# Mutating a nanobody against a carboxypeptidase regulatory-like domain protein

The target was a carboxypeptidase regulatory-like domain-containing protein from Flavobacteriaceae.

Target sequence: MKYLIVFALILLTQCESDNQVICTEQFVYGLNVIVKDAETAEIITDNISVVARDGNYEEELMNIEGFDAFIGAGERPGDYIIEVSSTAYQMFTSELIQVDADECHVIPQVVDIELIPN

Starting nanobody, numbered sequentially along the chain: QVQLVESGGSLVQPGGSLRLSCAASGRTEDIFLVGWFRQAPGKEREFVAAIIVNAGITNYADSAKGRFTLSRDNTKNTVYLQMNSLKPDDTAVYYCAATEEPGLGVDPDSFDYWGQGTQVTVSS

Backbone model:
Amino acid sequence: MKYLIVFALILLTQCESDNQVICTEQFVYGLNVIVKDAETAEIITDNISVVARDGNYEEELMNIEGFDAFIGAGERPGDYIIEVSSTAYQMFTSELIQVDADECHVIPQVVDIELIPN
Amino acid sequence: QVQLVESGGSLVQPGGSLRLSCAASGRTEDIFLVGWFRQAPGKEREFVAAIIVNAGITNYADSAKGRFTLSRDNTKNTVYLQMNSLKPDDTAVYYCAATEEPGLGVDPDSFDYWGQGTQVTVSS
Repeated sequence: MKYLIVFALILLTQCESDNQVICTEQFVYGLNVIVKDAETAEIITDNISVVARDGNYEEELMNIEGFDAFIGAGERPGDYIIEVSSTAYQMFTSELIQVDADECHVIPQVVDIELIPN
Repeated sequence: QVQLVESGGSLVQPGGSLRLSCAASGRTEDIFLVGWFRQAPGKEREFVAAIIVNAGITNYADSAKGRFTLSRDNTKNTVYLQMNSLKPDDTAVYYCAATEEPGLGVDPDSFDYWGQGTQVTVSS
């Protein structure tokens, strides 16, 4: 009597580990908002207020000097409306922007906004 | 504590291309901004390009626009600088730098961590 069946069962149990999601610990921003003048296409970063709202939650988005975009919704999924105000431009309110997350981080949304001069 | 190691610097002919790498190790999870700077002999260190990590938003110095491209490999904590159409004026030691502080901009004094540099030489 031979134990040949035992070898076959052992080989079949050598499955590699299943899908393993490896997450970074880095902080991810869910909103990347670029604001332009609708007539000139020039990027606007000065003298405007860019606010993201999700119901009662409100966040003024951050612009780093030298960079074109306003960023925020850091690791915060949600359904956002973006409002842009300025003395030089008509007030702008966006459509709903859904920021989702996967198993690890929010999924960034790039938003292009054009402002109409007053 | 963060350590940065640059690689890829070489001698190339004018019009050539190089790709520089900046590998980060240590406590890298709080890095906000990674930048490339360069210093030619007898000159001050100057800004080349920077990326806001995880937002993917880039800023390029005028001398780099249209010729250099930043990219990042999220799985390896590595930022790449692809340099095309190289000119003799691009000859310098290239430094990778990083900071954890948002809002400080691209001034060299804003960066907490620096690599040792990699030499790029473009022969005329």

Every structure and outcome here was predicted, and none rests on a binding measurement.

## The CDR loops around target Ile64 and Phe67

The first mutant put threonine in place of both Gly105 and Val106 in the nanobody's CDR3 loop. Gly105 had grazed target Ile64 and Glu65, while Val106 rested against target Phe67. Predicted affinity fell relative to the parent, the best design so far, so both mutations were dropped. No reliable binding arrangement emerged, leaving no new contacts to interpret.

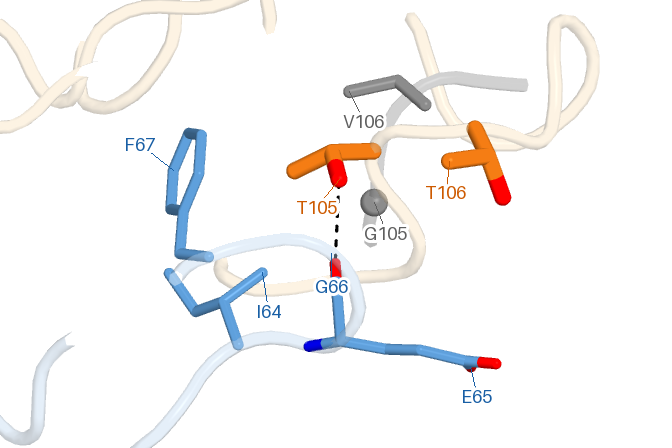
Threonine in place of Gly105 and Val106 near target Ile64, Glu65 and Phe67, with old side chains gray, new ones orange and target residues blue. Here and below, any dashes link polar atoms that lie close in one sampled model; the description keeps to bonds found in a majority of the models.

Next came leucine in place of Ile52 and tyrosine in place of Asn59, both in CDR2, with alanine in place of Gly105. Ile52 had contacted target Ile64 and Phe67; Asn59 lay against target Gly66 and Phe67, hydrogen-bonding to the Gly66 backbone. The mutant was predicted to bind more weakly and was discarded. Its placement was uncertain, but tyrosine may have been too long to preserve that bond.

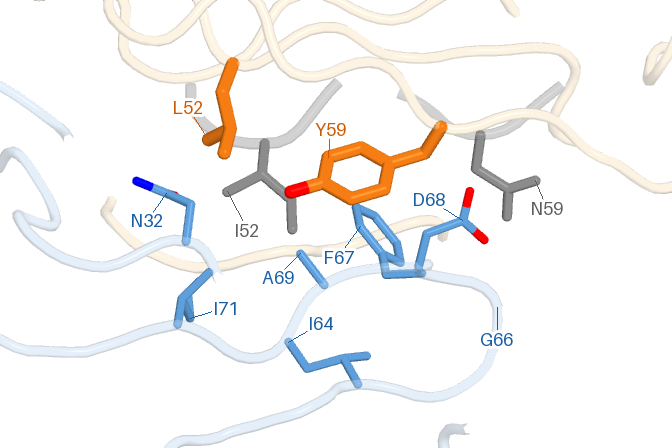
Tyrosine in place of Asn59 and leucine in place of Ile52, near target Ile64, Gly66 and Phe67.

The third mutant had arginine in place of CDR3's Pro102, which had brushed target Met62 and Ile64, and threonine in place of Gly105. The pair was expected to hurt binding, and the parent stayed. There was no dependable pose, and such light original contacts offered little explanation.

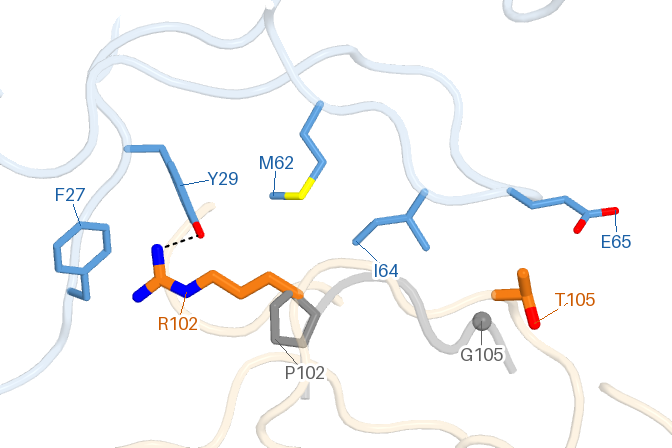
Arginine in place of Pro102 and threonine in place of Gly105, near target Met62, Ile64 and Glu65.

In CDR1, Phe32 sat against target Tyr29, Ile64 and Ile71. Isoleucine in place of Phe32 was tried with glutamine in place of Ile52 and glycine in place of Ala55, a CDR2 residue that skimmed target Asn32 and Ile71. Predicted affinity decreased, and none was kept. The complex was unresolved, though losing an aromatic ring and adding a polar amide plausibly suited this hydrophobic patch poorly.

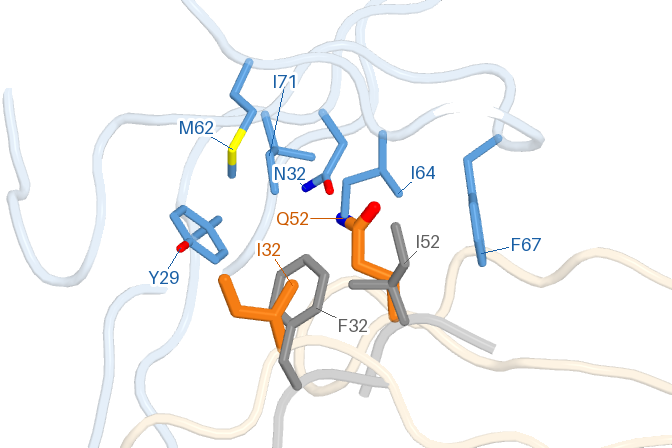
Glutamine in place of Ile52 and isoleucine in place of Phe32, near target Tyr29, Ile64, Phe67 and Ile71.

Along that patch and beside target Gly66, another mutant put proline in place of Phe32, asparagine in place of Ile52 and histidine in place of Asn59. It was expected to be a weaker binder and was set aside. It could not be placed reliably; lost nonpolar surface was again a possible cause.

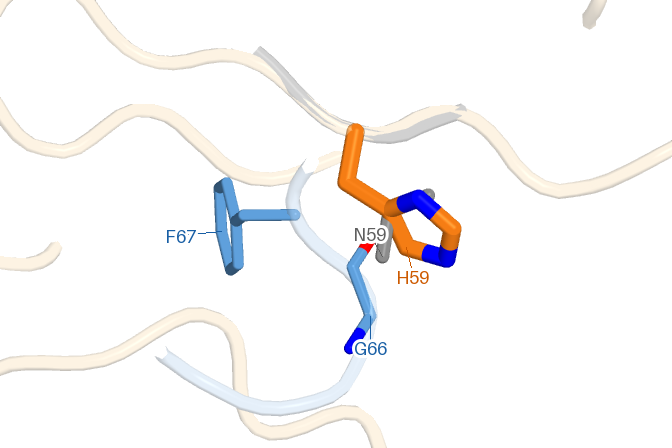
Histidine in place of Asn59, overlaid on the parent's pose beside target Gly66 and Phe67.

The sixth mutant carried glutamate in place of Leu33, glutamine in place of Val53 and leucine in place of Gly103, one in each CDR. Leu33 had leaned on target Phe67, while the other two just reached target Gln26 and Ile64, respectively. Predicted affinity fell, leaving the parent unchanged. The geometry was uncertain, but burying a carboxylate against phenylalanine could have been costly.

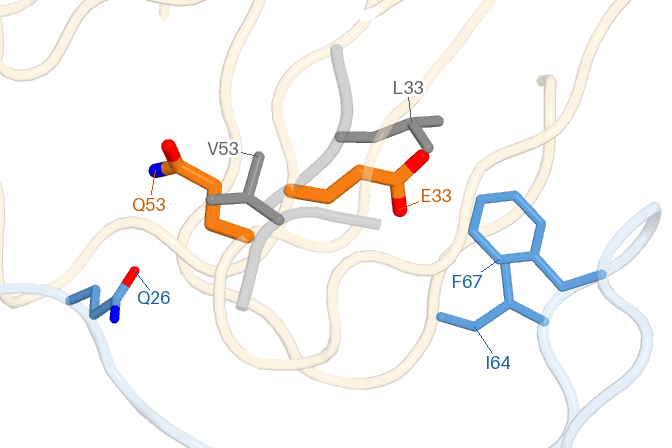
Glutamate in place of Leu33 and glutamine in place of Val53, near target Gln26, Ile64 and Phe67.

## Target Glu25 to Tyr29 and the rim of Phe67

CDR1's Glu29 lay against target Glu25, bringing like charges together, and CDR2's Ala50 grazed target Phe67. With leucine in place of Glu29 and tyrosine in place of Ala50, the nanobody was predicted to bind more weakly, and neither mutation was retained. No trustworthy pose emerged. Crowding by tyrosine may have outweighed any relief from removing the charge.

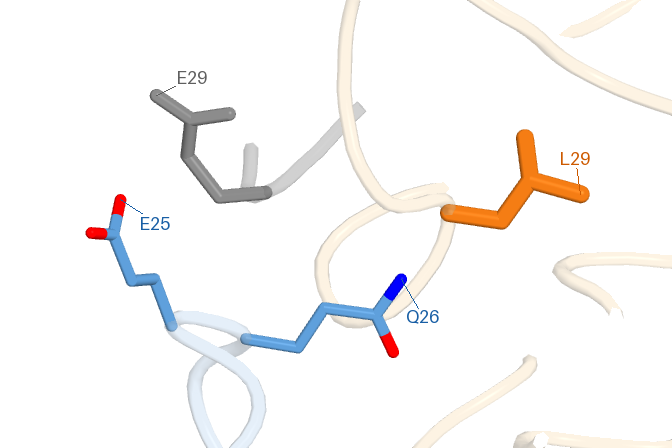
Leucine in place of Glu29, overlaid on the parent's pose beside target Glu25 and Gln26.

Proline in place of Ala50 and tyrosine in place of Gly105 altered small residues on the fringes of target Phe67, Ile64 and Glu65. These mutations were expected to hurt binding and were dropped. The binding mode was unclear, although proline, lacking a backbone NH, might have disturbed the strand leading into CDR2.

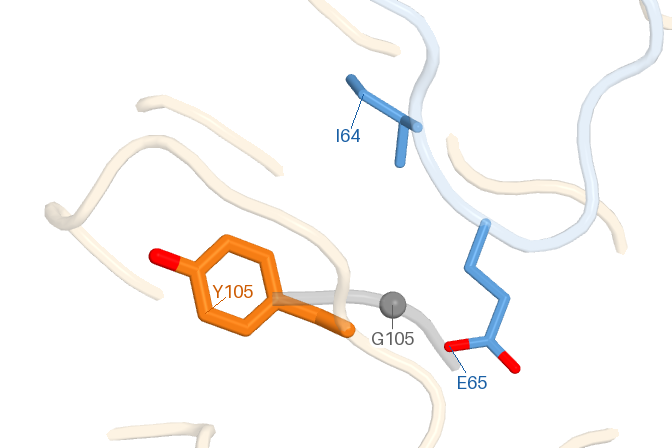
Tyrosine in place of Gly105, near target Ile64 and Glu65.

CDR2's Asn54 nestled against target Gln26 and Phe27, hydrogen-bonding to the former and to the latter's backbone. Aspartate in place of Asn54 came with threonine in place of Gly105 and serine in place of Glu101, a CDR3 residue without lasting target contact. Predicted affinity decreased, so the parent stood. The pose was doubtful, but an added negative charge may have been unwelcome on this acidic target.

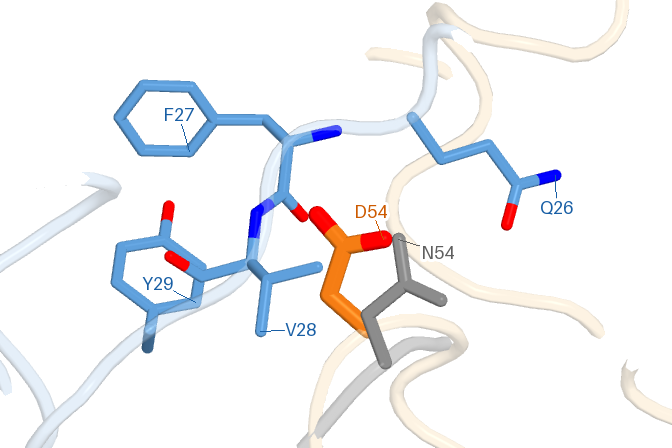
Aspartate in place of Asn54, overlaid on the parent's pose beside target Gln26 and Phe27.

The tenth mutant put lysine in place of Ile57, isoleucine in place of Asn59 and leucine in place of Pro102. Ile57, in CDR2, had rested on target Asn32, Phe67 and Ala69. Expected to be a weaker binder, the mutant was discarded. It had no settled pose, perhaps because it put charge into a packed site and removed the amide bonded to target Gly66.

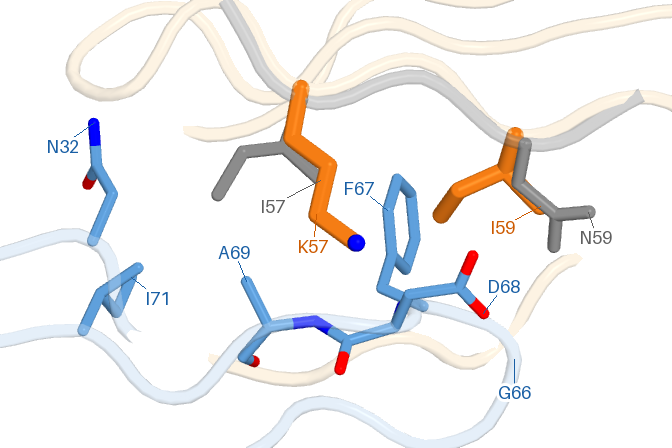
Lysine in place of Ile57 and isoleucine in place of Asn59, overlaid on the parent's pose near target Asn32, Gly66 and Phe67.

Tyrosine in place of Leu33, a neighbor of target Phe67, was combined with leucine in place of Ala55 and asparagine in place of Gly105. Predicted affinity fell, and none was carried forward. Placement was unreliable, but all three residues had grown, so crowding was plausible.

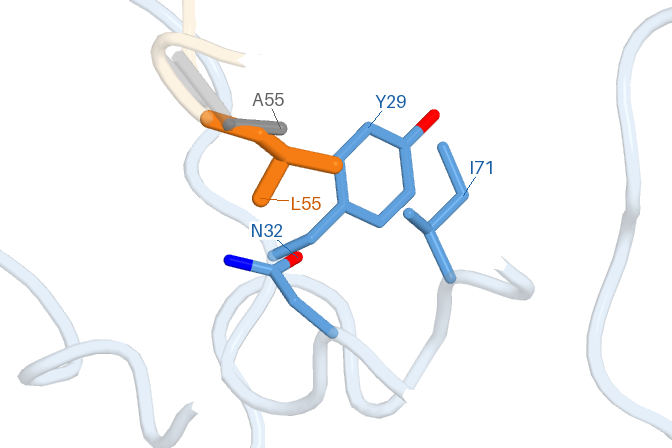
Leucine in place of Ala55, overlaid on the parent's pose near target Tyr29, Asn32 and Ile71.

Another mutant had proline in place of CDR1's Thr28, which made no steady contact, plus threonine in place of Leu33 and proline in place of Ala50, both beside target Phe67. It was predicted to bind more weakly and was dropped. Its contacts could not be established; poorer cover of Phe67 or backbone strain might have contributed.

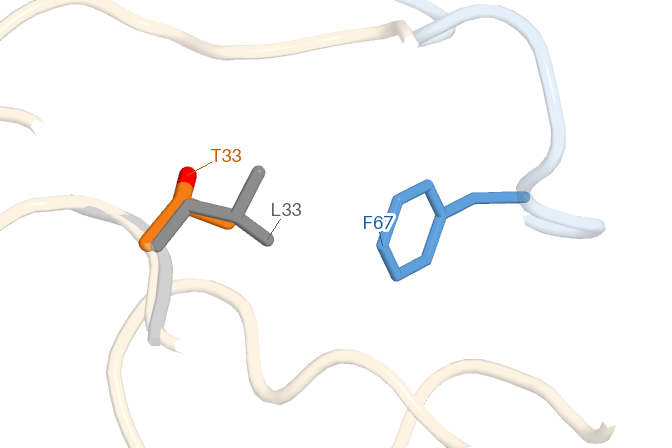
Threonine in place of Leu33, overlaid on the parent's pose beside target Phe67.

Tyrosine in place of Glu29, tryptophan in place of Phe32 and valine in place of Asn54 changed residues touching the target's stretch from Glu25 to Tyr29. The combination was expected to hurt binding, and the parent remained. No convincing complex emerged. The bulky rings may have fitted poorly, and valine's side chain could not hydrogen-bond.

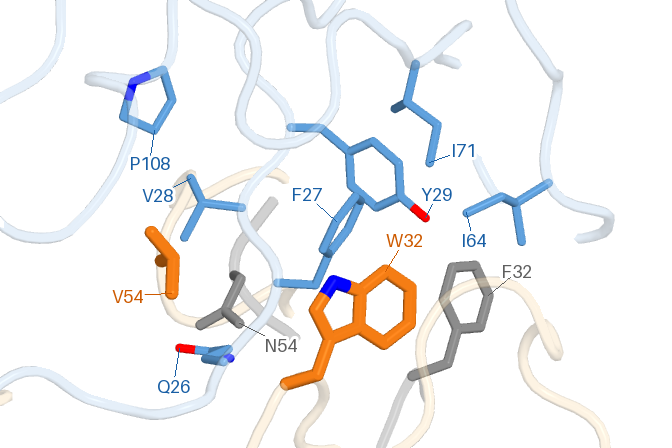
Valine in place of Asn54 and tryptophan in place of Phe32, near target Gln26, Phe27, Tyr29 and Ile71.

The fourteenth mutant carried glycine in place of Glu29, proline in place of Leu104 and threonine in place of Val106. Glu29 had pressed on target Glu25 and Val106 on target Phe67, while CDR3's Leu104 had no stable partner. Predicted affinity rose sharply, and this became the parent.

Gly29 only grazed target Glu25, Pro104 brushed target Ile64, Glu65 and Phe67, and Thr106 made no steady contact. Nanobody Asn54 lost its hydrogen bond to target Gln26 but gained a backbone-to-backbone one with target Tyr29. Relieved repulsion and a stiffer CDR3 were plausible reasons, though no mutation was tested alone.

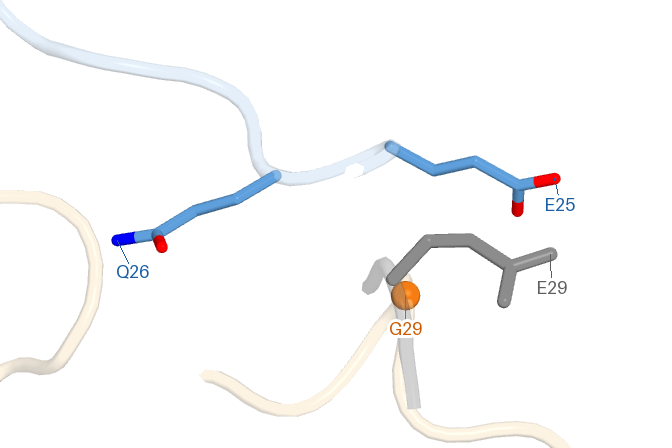
Glycine in place of Glu29, beside target Glu25 and Gln26.

## CDR2 and CDR3 between target Gln26 and Glu65

This parent received leucine in place of Val53, which had skimmed target Gln26, and valine in place of the lightly touching Pro104. Predicted affinity decreased, and both were dropped. Leu53 now sat against target Gln26 and Val104 against target Glu65, so the contacts did not explain the decline. Losing proline's rigidity may have mattered more.

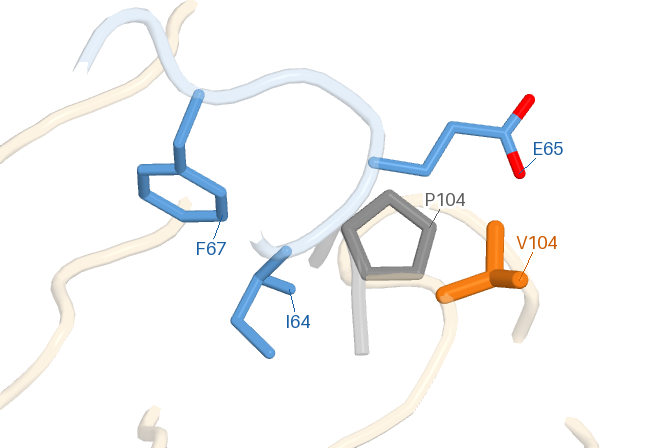
Valine in place of Pro104, near target Ile64, Glu65 and Phe67.

Valine in place of Asn54 was then paired with serine in place of Asn59. Asn54 had touched target Phe27 and Tyr29 and hydrogen-bonded to their backbones; Asn59 lay on target Gly66 and Phe67. The mutant was predicted to bind far more weakly and was rejected. It had no reliable pose, possibly because CDR2 had loosened its hold on both target segments at once.

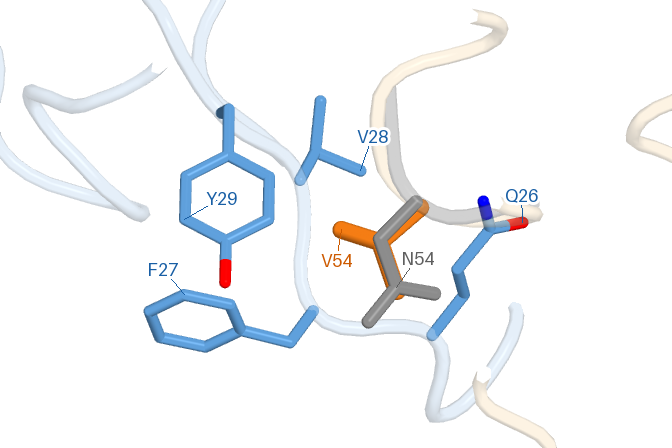
Valine in place of Asn54, overlaid on the parent's pose beside target Phe27 and Tyr29.

The next mutant put serine in place of Glu101, leucine in place of Gly103 and threonine in place of Gly105. Only Gly103 had reached the target, lightly, at Ile64, Glu65 and Phe67. This was expected to be a much stronger binder and became the parent.

Ser101 made no steady contact, Leu103 grazed target Ile64, and Thr105 brushed target Glu65 and Phe67. The pose shifted, and nanobody Asp30 settled against target Glu25, hydrogen-bonding to its backbone despite their like charges. Nanobody Phe32 and Ile52 came away from target Ile64, and Asn54 stopped packing against target Phe27. The gain may have reflected this repositioning or reduced negative charge. Each mutation had appeared in an earlier discarded mutant, suggesting that context mattered.

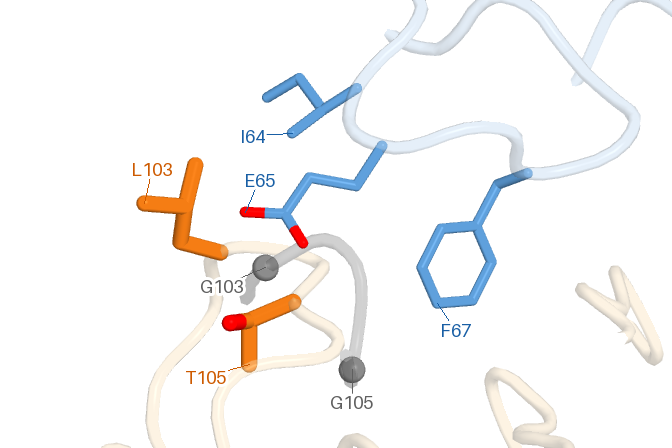
Leucine in place of Gly103 and threonine in place of Gly105 near target Ile64, Glu65 and Phe67, with the old binder overlaid on the new pose.

Serine in place of Asn54 was then tried with arginine in place of Pro102. In this parent, Asn54 touched target Gln26 and Val28 and hydrogen-bonded to target Gln26 and the Phe27 backbone. Pro102 rested on target Phe27, its backbone bonded to target Tyr29. Predicted affinity increased, and both mutations were kept.

Ser54 retained only the contact with target Val28, while Arg102 preserved proline's interactions, so the contacts left the gain unexplained. Arginine's positive charge may have suited the acidic target in this pose, although the same mutation had been part of a discarded mutant of the starting design.

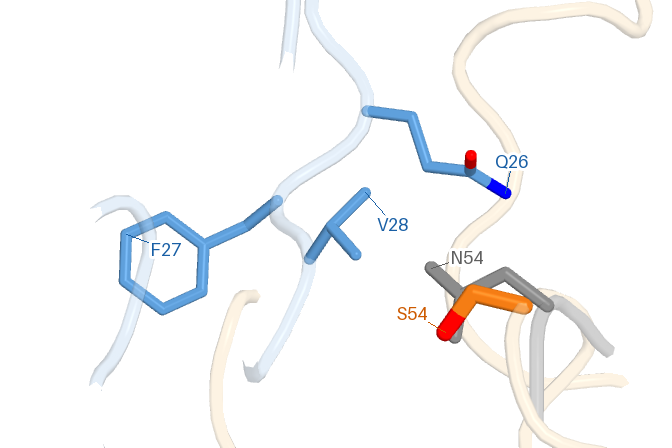
Serine in place of Asn54, beside target Gln26, Phe27 and Val28.

## The whole interface

That mutant was the best overall, with a confidently modelled interface and much higher predicted affinity than the start. It carried Gly29, Ser54, Ser101, Arg102, Leu103, Pro104, Thr105 and Thr106.

Final sequence: QVQLVESGGSLVQPGGSLRLSCAASGRTGDIFLVGWFRQAPGKEREFVAAIIVSAGITNYADSAKGRFTLSRDNTKNTVYLQMNSLKPDDTAVYYCAATESRLPTTDPDSFDYWGQGTQVTVSS

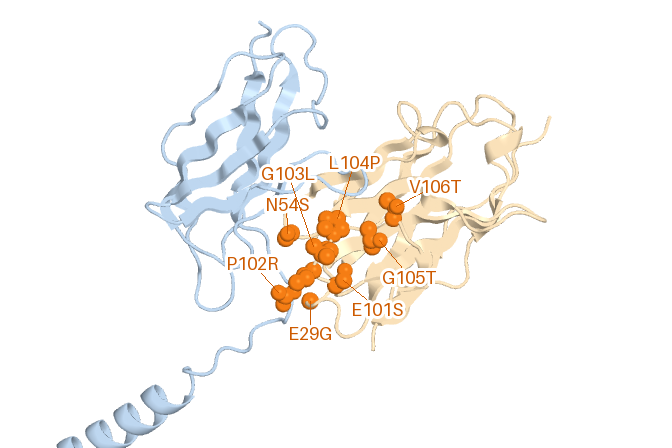
The final complex, with the target pale blue, the nanobody pale orange and side chains that differ from the start as orange spheres.

The predictions favored a largely hydrophobic collar around target Phe67, formed by nanobody Leu33, Ala50, Ile52, Ile57 and Pro104, with the proline also covering target Ile64 and Ile71. Nearby, the nanobody's aromatic Phe32 met target Tyr29, its Leu103 met target Met62, and its long Arg102 met target Phe27.

Polar groups secured the edges. The nanobody's Gly29 to Ile31 hydrogen-bonded with target Thr24 to Gln26, largely through backbone atoms. Its short polar Thr58 bonded to target Asp68, and its Asn59 and Thr106 to target Glu65.

Because mutations always came in groups, preferences at single positions remained inferences. The predictions favored glycine over glutamate at nanobody position 29, a small neutral polar residue at 54, asparagine at 59 and proline at 104. They disfavored combinations that replaced Phe32, put tyrosine or proline at 50, or brought polar or charged side chains into positions 33, 52 and 57 around target Phe67.